User: The target is a thioredoxin family protein from Corynebacterium: MKQVELMVRATCGSCERVAAQIAPVVEQCGAQLTLVDVDASPSLNAEFGDRVPVVVIDGEEFACWEVDNADLAEALSE

The starting binder is a nanobody, numbered sequentially along its chain: EVQLVESGGGLVQAGGSLRLSCAASGFTVSSKIMTWYRQAPGKEREWVAAIMPGGWTVYADSVKGRFTISRDNSKNTVYLQMNSLKPEDTAVYYCNVAIYDDSDKPRDYWGQGTQVTVSS

Folding the sequences together gives this model.
């Protein structure tokens, strides 16, 4: 089962939109979704803080800012 | 010590409603992403809903429009209001928080779970 992490901030309108966009695809592909607050850790903030939202699949960055659901579904099927 | 205690589950007829509670100690619920998961017998645990420190929420497509996640900061408690319940909502429901230290890897904390059974 693939693990999908979405790196977000507490107040981030694009993060909210992307979370709502990808949640059904992650669910339909049988993957697990986790939301990660980058402000919870200084190292997460340093790595991702200027680039949220960031989609990470099994520990590897897949996309930032915008996500194509078809590309995401294909990646989760591999 | 971080602890999560779920309650509010039970047996309900299809179309009914339940409100689950997740009482938290050892951290402040308003400062963390709080997540509900569920697990039906023989299935993988699946993500249900999350609420952010900033207050925005996100839902699995299967529950959107029927379930509402919320919190009461004065009681340090997160809720899942479940309306229009269906037999496929039958599962053990778990509350979750991930707490980060100085590393990029969180510690996940889970409650014991609360059983929701929806009869047809």
């Amino acid at each position: 089962m693939k693990q999908v992490e979405l790196m977000v901030r507490a107040t981030c309108g694009s993060c909210e939109r992307v979370a709502a966009q990808i949640a059904p695809v992650v669910e339909q592909c049988g993957a697990q979704l986790t939301l990660v607050d980058v402000d919870a850790s200084p190292s997460l903030n340093a790595e991702f803080g200027d680039r949220v939202p960031v989609v990470v699949i099994d520990g590897e960055e897949f996309a930032c800012w915008e996500v194509d659901n078809a590309d995401l579904a294909e990646a989760l099927s591999e | 010590e971080v602890q999560l205690v779920e309650s509010g589950g039970g047996l309900v007829q299809a179309g009914g409603s339940l409100r689950l509670s997740c009482a938290a100690s050892g951290f402040t619920v308003s400062s963390k992403i709080m997540t509900w998961y569920r697990q039906a017998p023989g299935k993988e645990r699946e993500w249900v809903a999350a609420i952010m420190p900033g207050g925005w929420t996100v839902y699995a497509d299967s529950v959107k429009g029927r379930f509402t996640i919320s919190r009461d900061n004065s009681k340090n408690t997160v809720y899942l209001q479940m309306n229009s319940l269906k037999p496929e909502d039958t599962a053990v429901y778990y509350c979750n928080v991930a707490i980060y230290d100085d590393s990029d890897k969180p510690r996940d904390y889970w409650g014991q779970g609360t059983q929701v059974t929806v009869s047809s």

All structures and binding effects discussed here are predictions, not measurements.

What does Y100K do to the binder?

Expert: Y100K is predicted to weaken binding greatly. In the starting design, our first reference, Tyr100 of CDR3 lies against the target's Ala40, Ser41 and Leu44. With lysine, the binder cannot be placed reliably. A flexible, charged chain is probably a poor substitute for a ring on this partly nonpolar patch.

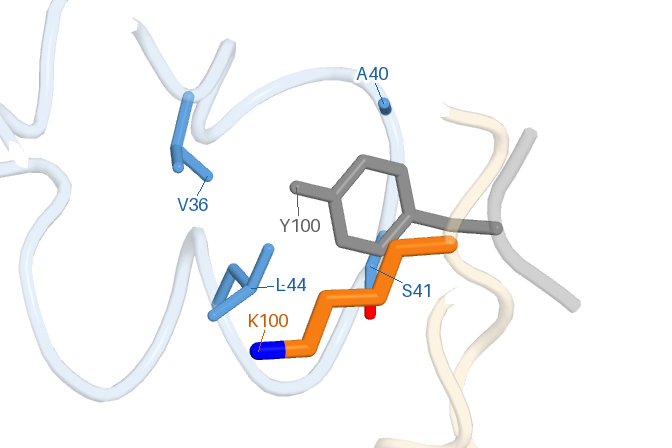
Y100K overlaid on the reference pose near target Val36, Ala40, Ser41 and Leu44, with the old side chain gray, the new one orange and target residues blue. Each close-up shows one of several predicted models, with close polar atoms joined by dashes; only those that persist from model to model count as bonds in the text.

User: What about Y100F?

Expert: Predicted affinity falls with Y100F. Phenylalanine meets the same target residues as tyrosine, so the local contacts do not explain the drop. Elsewhere, the binder's Trp56 loses its hydrogen bond to the backbone of target Ala10, which may contribute. Tyrosine stays.

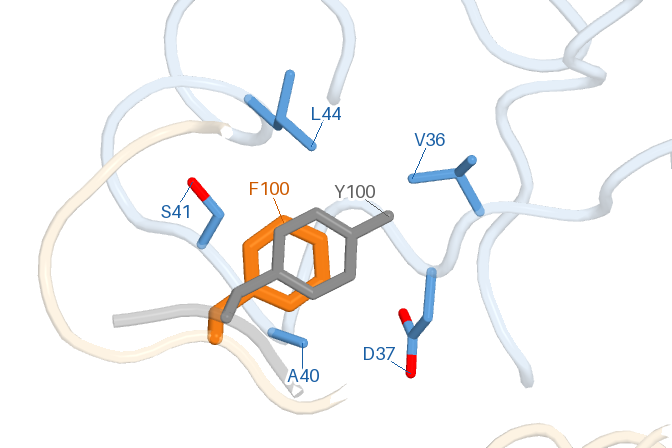
Y100F beside target Val36, Asp37, Ala40, Ser41 and Leu44.

User: How does A50F fare?

Expert: A50F is predicted to strengthen binding. Ala50, in CDR2, only grazes the target's Leu35, whereas phenylalanine rests along Leu33, Thr34 and Leu35 of a target strand. The ring plausibly covers nonpolar surface that a methyl group cannot reach. This mutant becomes the reference.

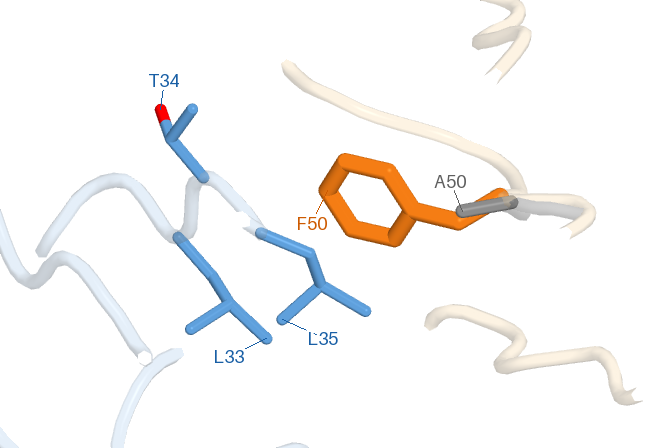
A50F with target Leu33, Thr34 and Leu35.

User: And F50L at the same position?

Expert: The predicted effect of F50L is strongly negative. The ring's contacts with target Leu33 through Leu35 give way to a complex with no dependable arrangement. Leucine is hydrophobic too, so the site seems to care about shape, preferring a flat ring to a branched chain. Phe50 is kept.

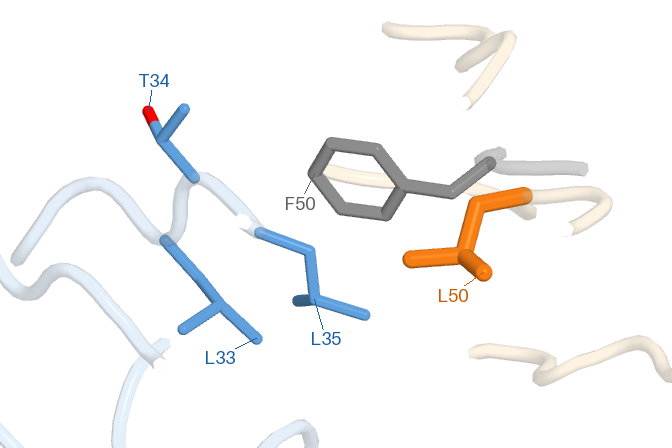
F50L next to target Leu33, Thr34 and Leu35.

User: What happens with G54A?

Expert: G54A is predicted to be neutral. Gly54 in CDR2 brushes the target's loop residues Ala10 and Thr11, and alanine settles against Ala10. Binder Trp47 gains contact with target Gln32, but binder Met52 and Trp56 lose target Leu35 and Val8, respectively. These shifts may cancel out, and the change is not adopted.

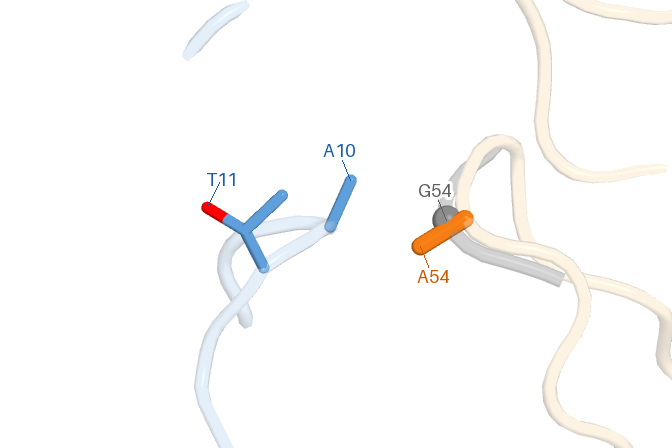
G54A near target Ala10 and Thr11.

User: What is the prediction for Y100I?

Expert: Y100I is predicted to destabilize the complex. Isoleucine keeps the target's Ala40 and Ser41 but misses Leu44. Binder Asp104 also leaves Leu44, forming hydrogen bonds to target Ser41 and Ser43, while binder Ser103 loses its backbone hydrogen bond to Ser41. The new polar contacts apparently do not compensate for uncovering the leucine, and the reference stands.

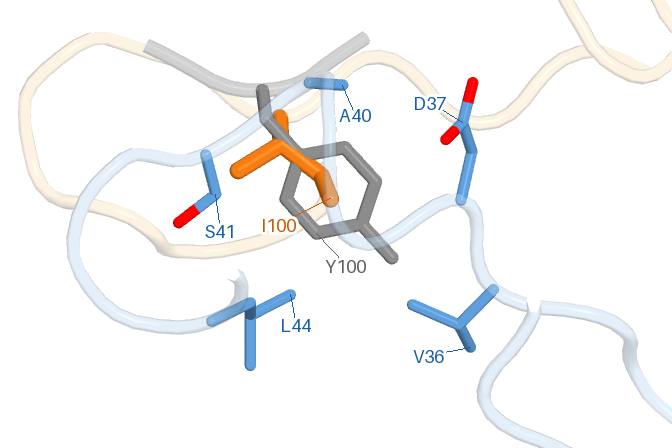
Y100I among target Val36, Asp37, Ala40, Ser41 and Leu44.

User: How about Y59K?

Expert: Predicted affinity holds about steady with Y59K. Tyr59 in CDR2 has only a glancing contact with target Ala23, and lysine finds no lasting partner, so there seems little to lose or gain. Tyrosine remains.

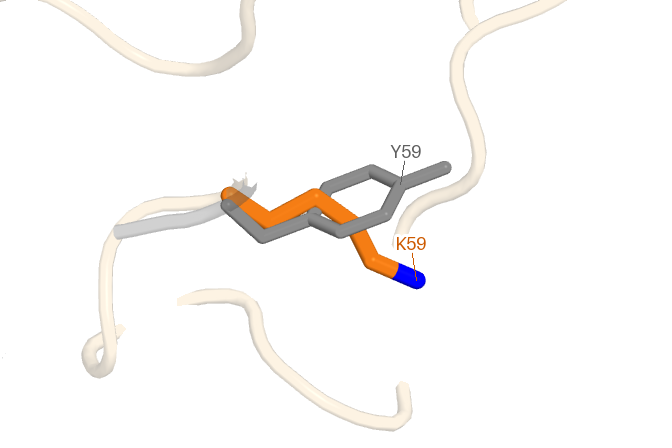
Y59K, with no target residue close enough to draw.

User: What does I33M do?

Expert: I33M is predicted to be highly deleterious. Ile33 in CDR1 sits against the target's strand residues Leu35, Val36 and Asp37, and with methionine the binder's placement becomes uncertain. The compact, beta-branched isoleucine probably provides a fit that a longer, more flexible chain cannot reproduce. The change is dropped.

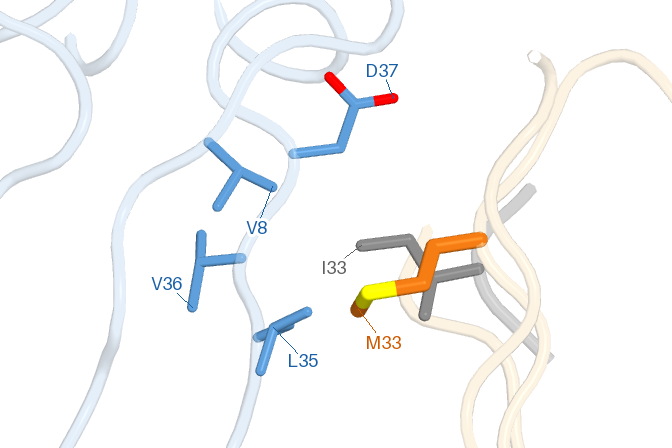
I33M with target Val8, Leu35, Val36 and Asp37.

User: And I33W?

Expert: Predicted affinity falls steeply with I33W. Again, isoleucine's contacts with the target strand are not replaced by any trustworthy binding mode. Tryptophan may simply be too bulky. Together with methionine, it suggests that nonpolar character alone is insufficient here, and Ile33 stays.

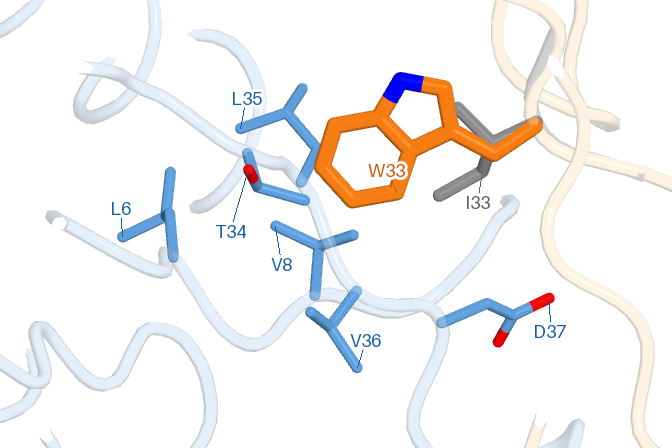
I33W overlaid on the reference pose near target Leu6, Val8 and Thr34 through Asp37.

User: What comes of G54V?

Expert: The predicted effect of G54V is negative. Like alanine, valine presses on target Ala10, while binder Met52 and Trp56 lose target Leu35 and Val8. This time, binder Pro53 also loses its contact with Ala10. The larger side chain may push its neighbors off the target, and glycine is retained.

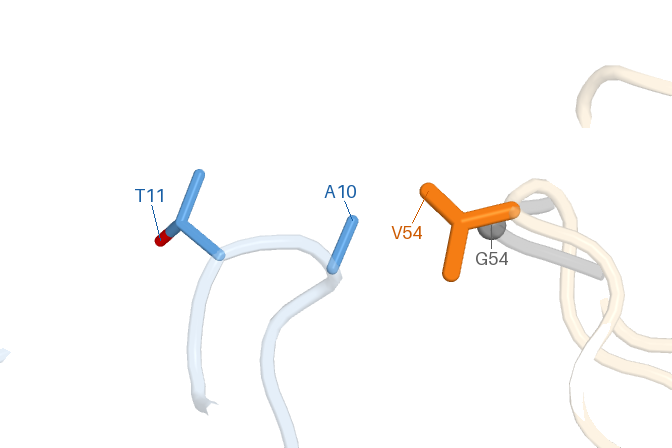
G54V beside target Ala10 and Thr11.

User: How does P106K compare with the reference?

Expert: Predicted affinity rises sharply with P106K, making this mutant the reference. Pro106 in CDR3 has no consistent target contact, while lysine just reaches the target's Glu5 and Thr34. The binder's framework residue Trp47 trades target Ala23 for Val26, Glu27 and Gln32. Binder Ser103 loses its backbone hydrogen bond to target Ser41, and binder Asp104 leaves target Leu44.

A positive charge near Glu5 may help, and removing proline may let the loop relax. The lysine's light contacts alone hardly explain so large an effect.

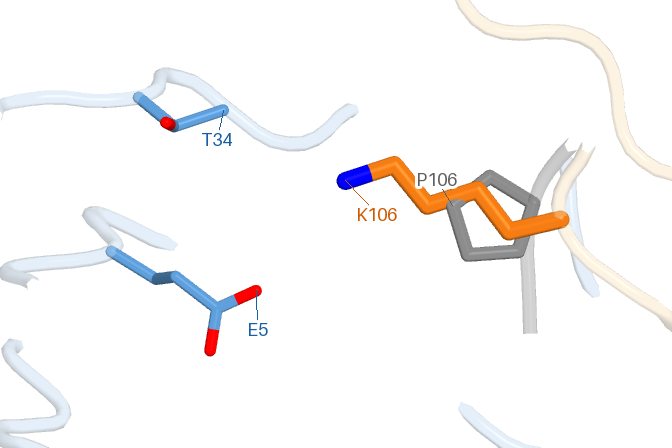
P106K with target Glu5 and Thr34.

User: What about F50V?

Expert: F50V is predicted to destabilize the complex severely. Where phenylalanine covers target Leu33, Thr34 and Leu35, valine only skims Leu35. Binder Trp47 also returns to target Ala23, giving up Val26, Glu27 and Gln32. The ring, which is kept, may therefore both cover the strand and support the placement of Trp47.

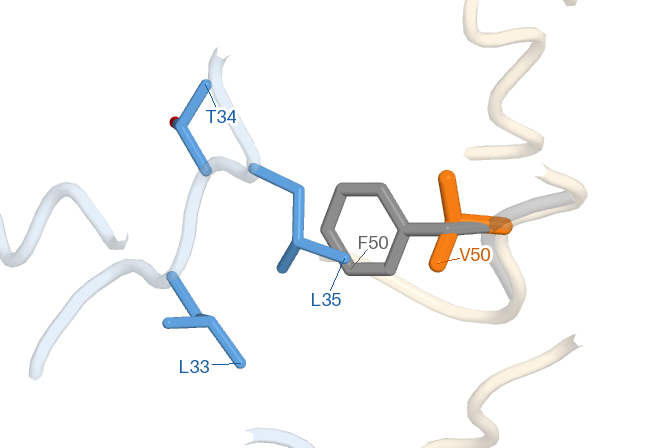
F50V near target Leu33, Thr34 and Leu35.

User: What is the effect of K105T?

Expert: K105T is predicted to be neutral. Neither lysine nor threonine at this CDR3 position engages the target persistently, which probably explains why removing the charge matters so little. The reference is unchanged.

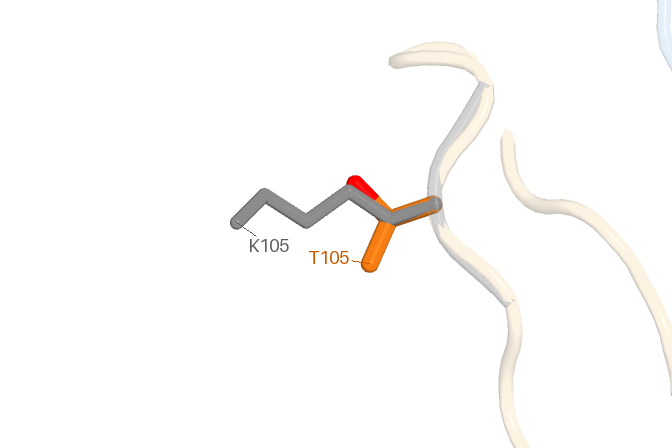
K105T, with no target residue near enough to show.

User: What does Y100F do in the current reference?

Expert: Here Y100F leaves predicted affinity about the same. Phenylalanine keeps the target's Ala40, Ser41 and Leu44 and adds Val36. Unlike in the starting design, the change costs binder Trp56 no hydrogen bond, so its effect seems to depend on the surrounding sequence. It is not adopted on this result.

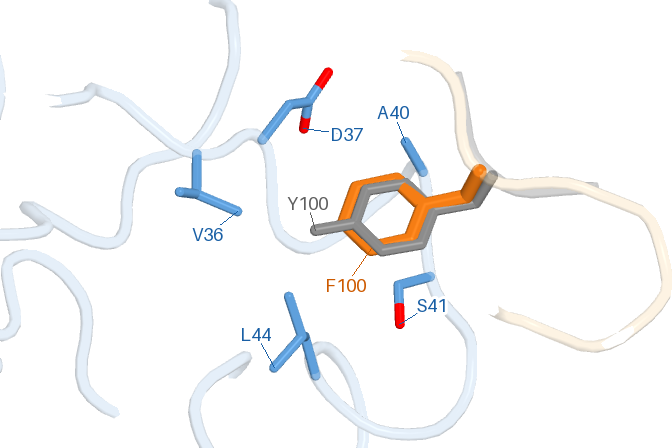
Y100F with target Val36, Asp37, Ala40, Ser41 and Leu44.

User: And F50A?

Expert: F50A is predicted to weaken binding, so Phe50 stays. Alanine loses the ring's hold on target Leu33 through Leu35. Binder Trp47 shifts its packing from target Val26, Glu27 and Gln32 to Ala23 and gains a backbone hydrogen bond to Gln32, while binder Val58 picks up target Leu35. These adjustments may soften the loss. Alanine's milder penalty than valine's suggests that size is not the only consideration.

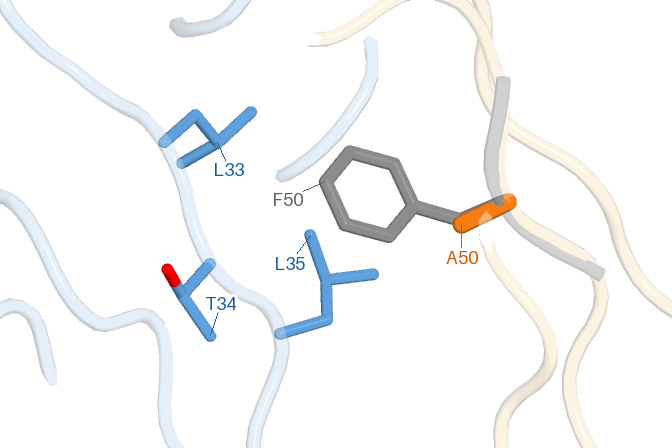
F50A beside target Leu33, Thr34 and Leu35.

User: How does Y100W fare?

Expert: The predicted effect of Y100W is negligible. Tryptophan preserves tyrosine's contacts with target Ala40, Ser41 and Leu44 and extends to Val36. This patch appears to accept different aromatic rings without rewarding extra bulk. The reference stands.

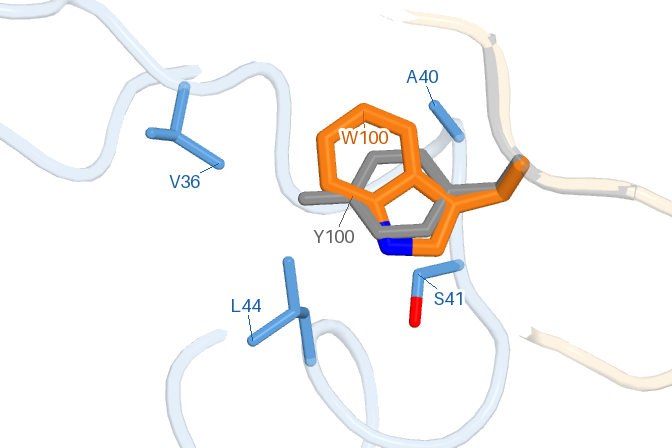
Y100W near target Val36, Ala40, Ser41 and Leu44.

User: What happens with M52V + P53S + Y100F + K105T?

Expert: M52V + P53S + Y100F + K105T is predicted to be beneficial, and this mutant becomes the reference. In CDR2, Met52 contacts target Leu35, whereas Val52 rests on target Ala10. Pro53 also lies against Ala10, but Ser53 only grazes it and target Asp37. In CDR3, Phe100 adds target Val36 to tyrosine's contacts, and position 105 still has no regular partner. Binder Lys106 now forms a salt bridge with target Glu5.

Y100F and K105T are each predicted to be neutral alone in the preceding reference. That hints at the CDR2 pair or a combined effect, but no single change can take the credit.

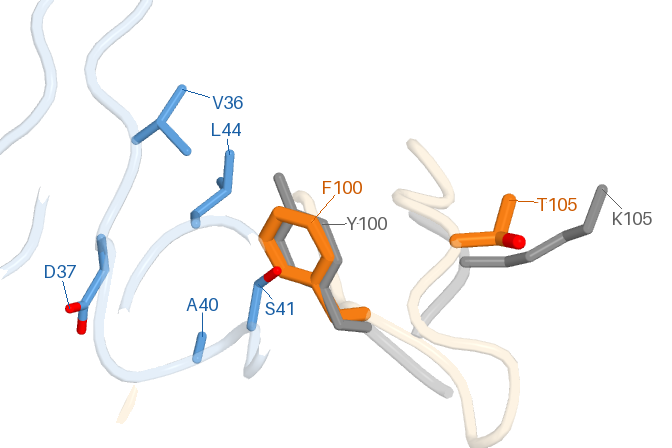
The Y100F + K105T changes, with target Val36, Asp37, Ala40, Ser41 and Leu44.

User: What does F100Y do from there?

Expert: Predicted affinity is essentially unchanged by F100Y. Tyrosine keeps target Ala40, Ser41 and Leu44 but loses Val36, and the salt bridge between binder Lys106 and target Glu5 disappears. Neither contact therefore seems decisive for the combined mutant's gain. Phe100 is retained.

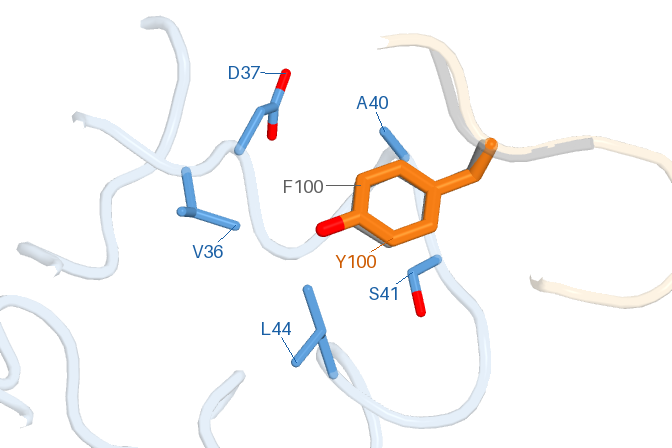
F100Y among target Val36, Asp37, Ala40, Ser41 and Leu44.

User: And V52A?

Expert: V52A is predicted to be deleterious. Valine sits firmly against target Ala10, which alanine scarcely reaches. Binder Gly54 gains a backbone-to-backbone hydrogen bond with Ala10, and binder Trp47 swaps its packing against target Gln32 for a backbone hydrogen bond. These bonds apparently do not repay the lost packing, so Val52 stays.

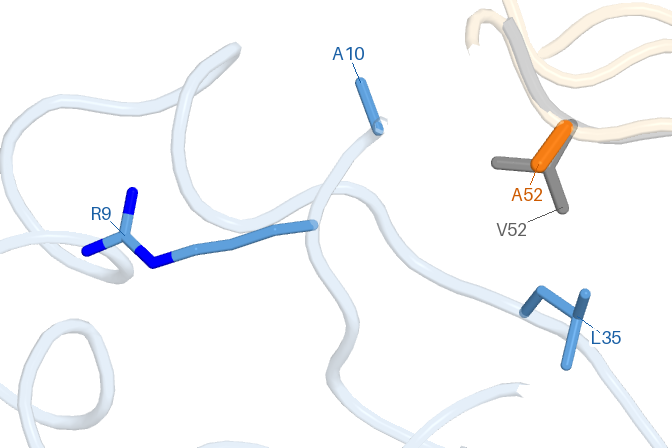
V52A with target Arg9, Ala10 and Leu35.

User: Which design is best overall?

Expert: It is the current reference, which carries A50F + M52V + P53S + Y100F + K105T + P106K. Its interface is modelled with confidence, and its predicted binding is far stronger than that of the starting design.

Its sequence is: EVQLVESGGGLVQAGGSLRLSCAASGFTVSSKIMTWYRQAPGKEREWVAFIVSGGWTVYADSVKGRFTISRDNSKNTVYLQMNSLKPEDTAVYYCNVAIFDDSDTKRDYWGQGTQVTVSS

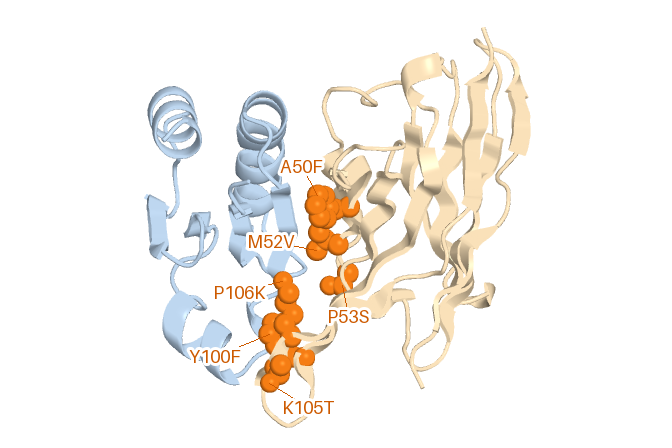
The whole final complex, with the target pale blue, the binder pale orange and side chains that differ from the start as orange spheres.

User: What does this target want from a binder?

Expert: The predictions favor closely fitted nonpolar side chains along the target strand from Leu33 to Asp37, with isoleucine at binder position 33 and phenylalanine at 50. Beside target Ala10, they prefer valine to alanine at binder position 52, and glycine or alanine to valine at 54. At binder position 100 they favor an aromatic ring that reaches target Leu44, with tyrosine, phenylalanine and tryptophan comparable in the later designs. Lysine is strongly preferred to proline at binder position 106, near target Glu5, although its salt bridge appears dispensable.

Other binder residues carry the modelled interface but are never varied, so their preferences are unknown. Trp47 covers target Ala23, Val26, Glu27, Gln32 and Leu33. Trp56 lies against target Val8, Cys15, Glu16, Ala19 and Leu35 and hydrogen bonds to the Ala10 backbone. Further hydrogen bonds link binder Arg45 to target Gln32, binder Asp61 and Ser62 to target Glu27, and binder Asp104 to target Ser41 and Ser43.

Binder positions 59 and 105 tolerate the changes tried. The predictions argue against methionine or tryptophan at 33, against leucine, valine or alanine at 50, and against replacing the ring at 100 with isoleucine or, especially, lysine.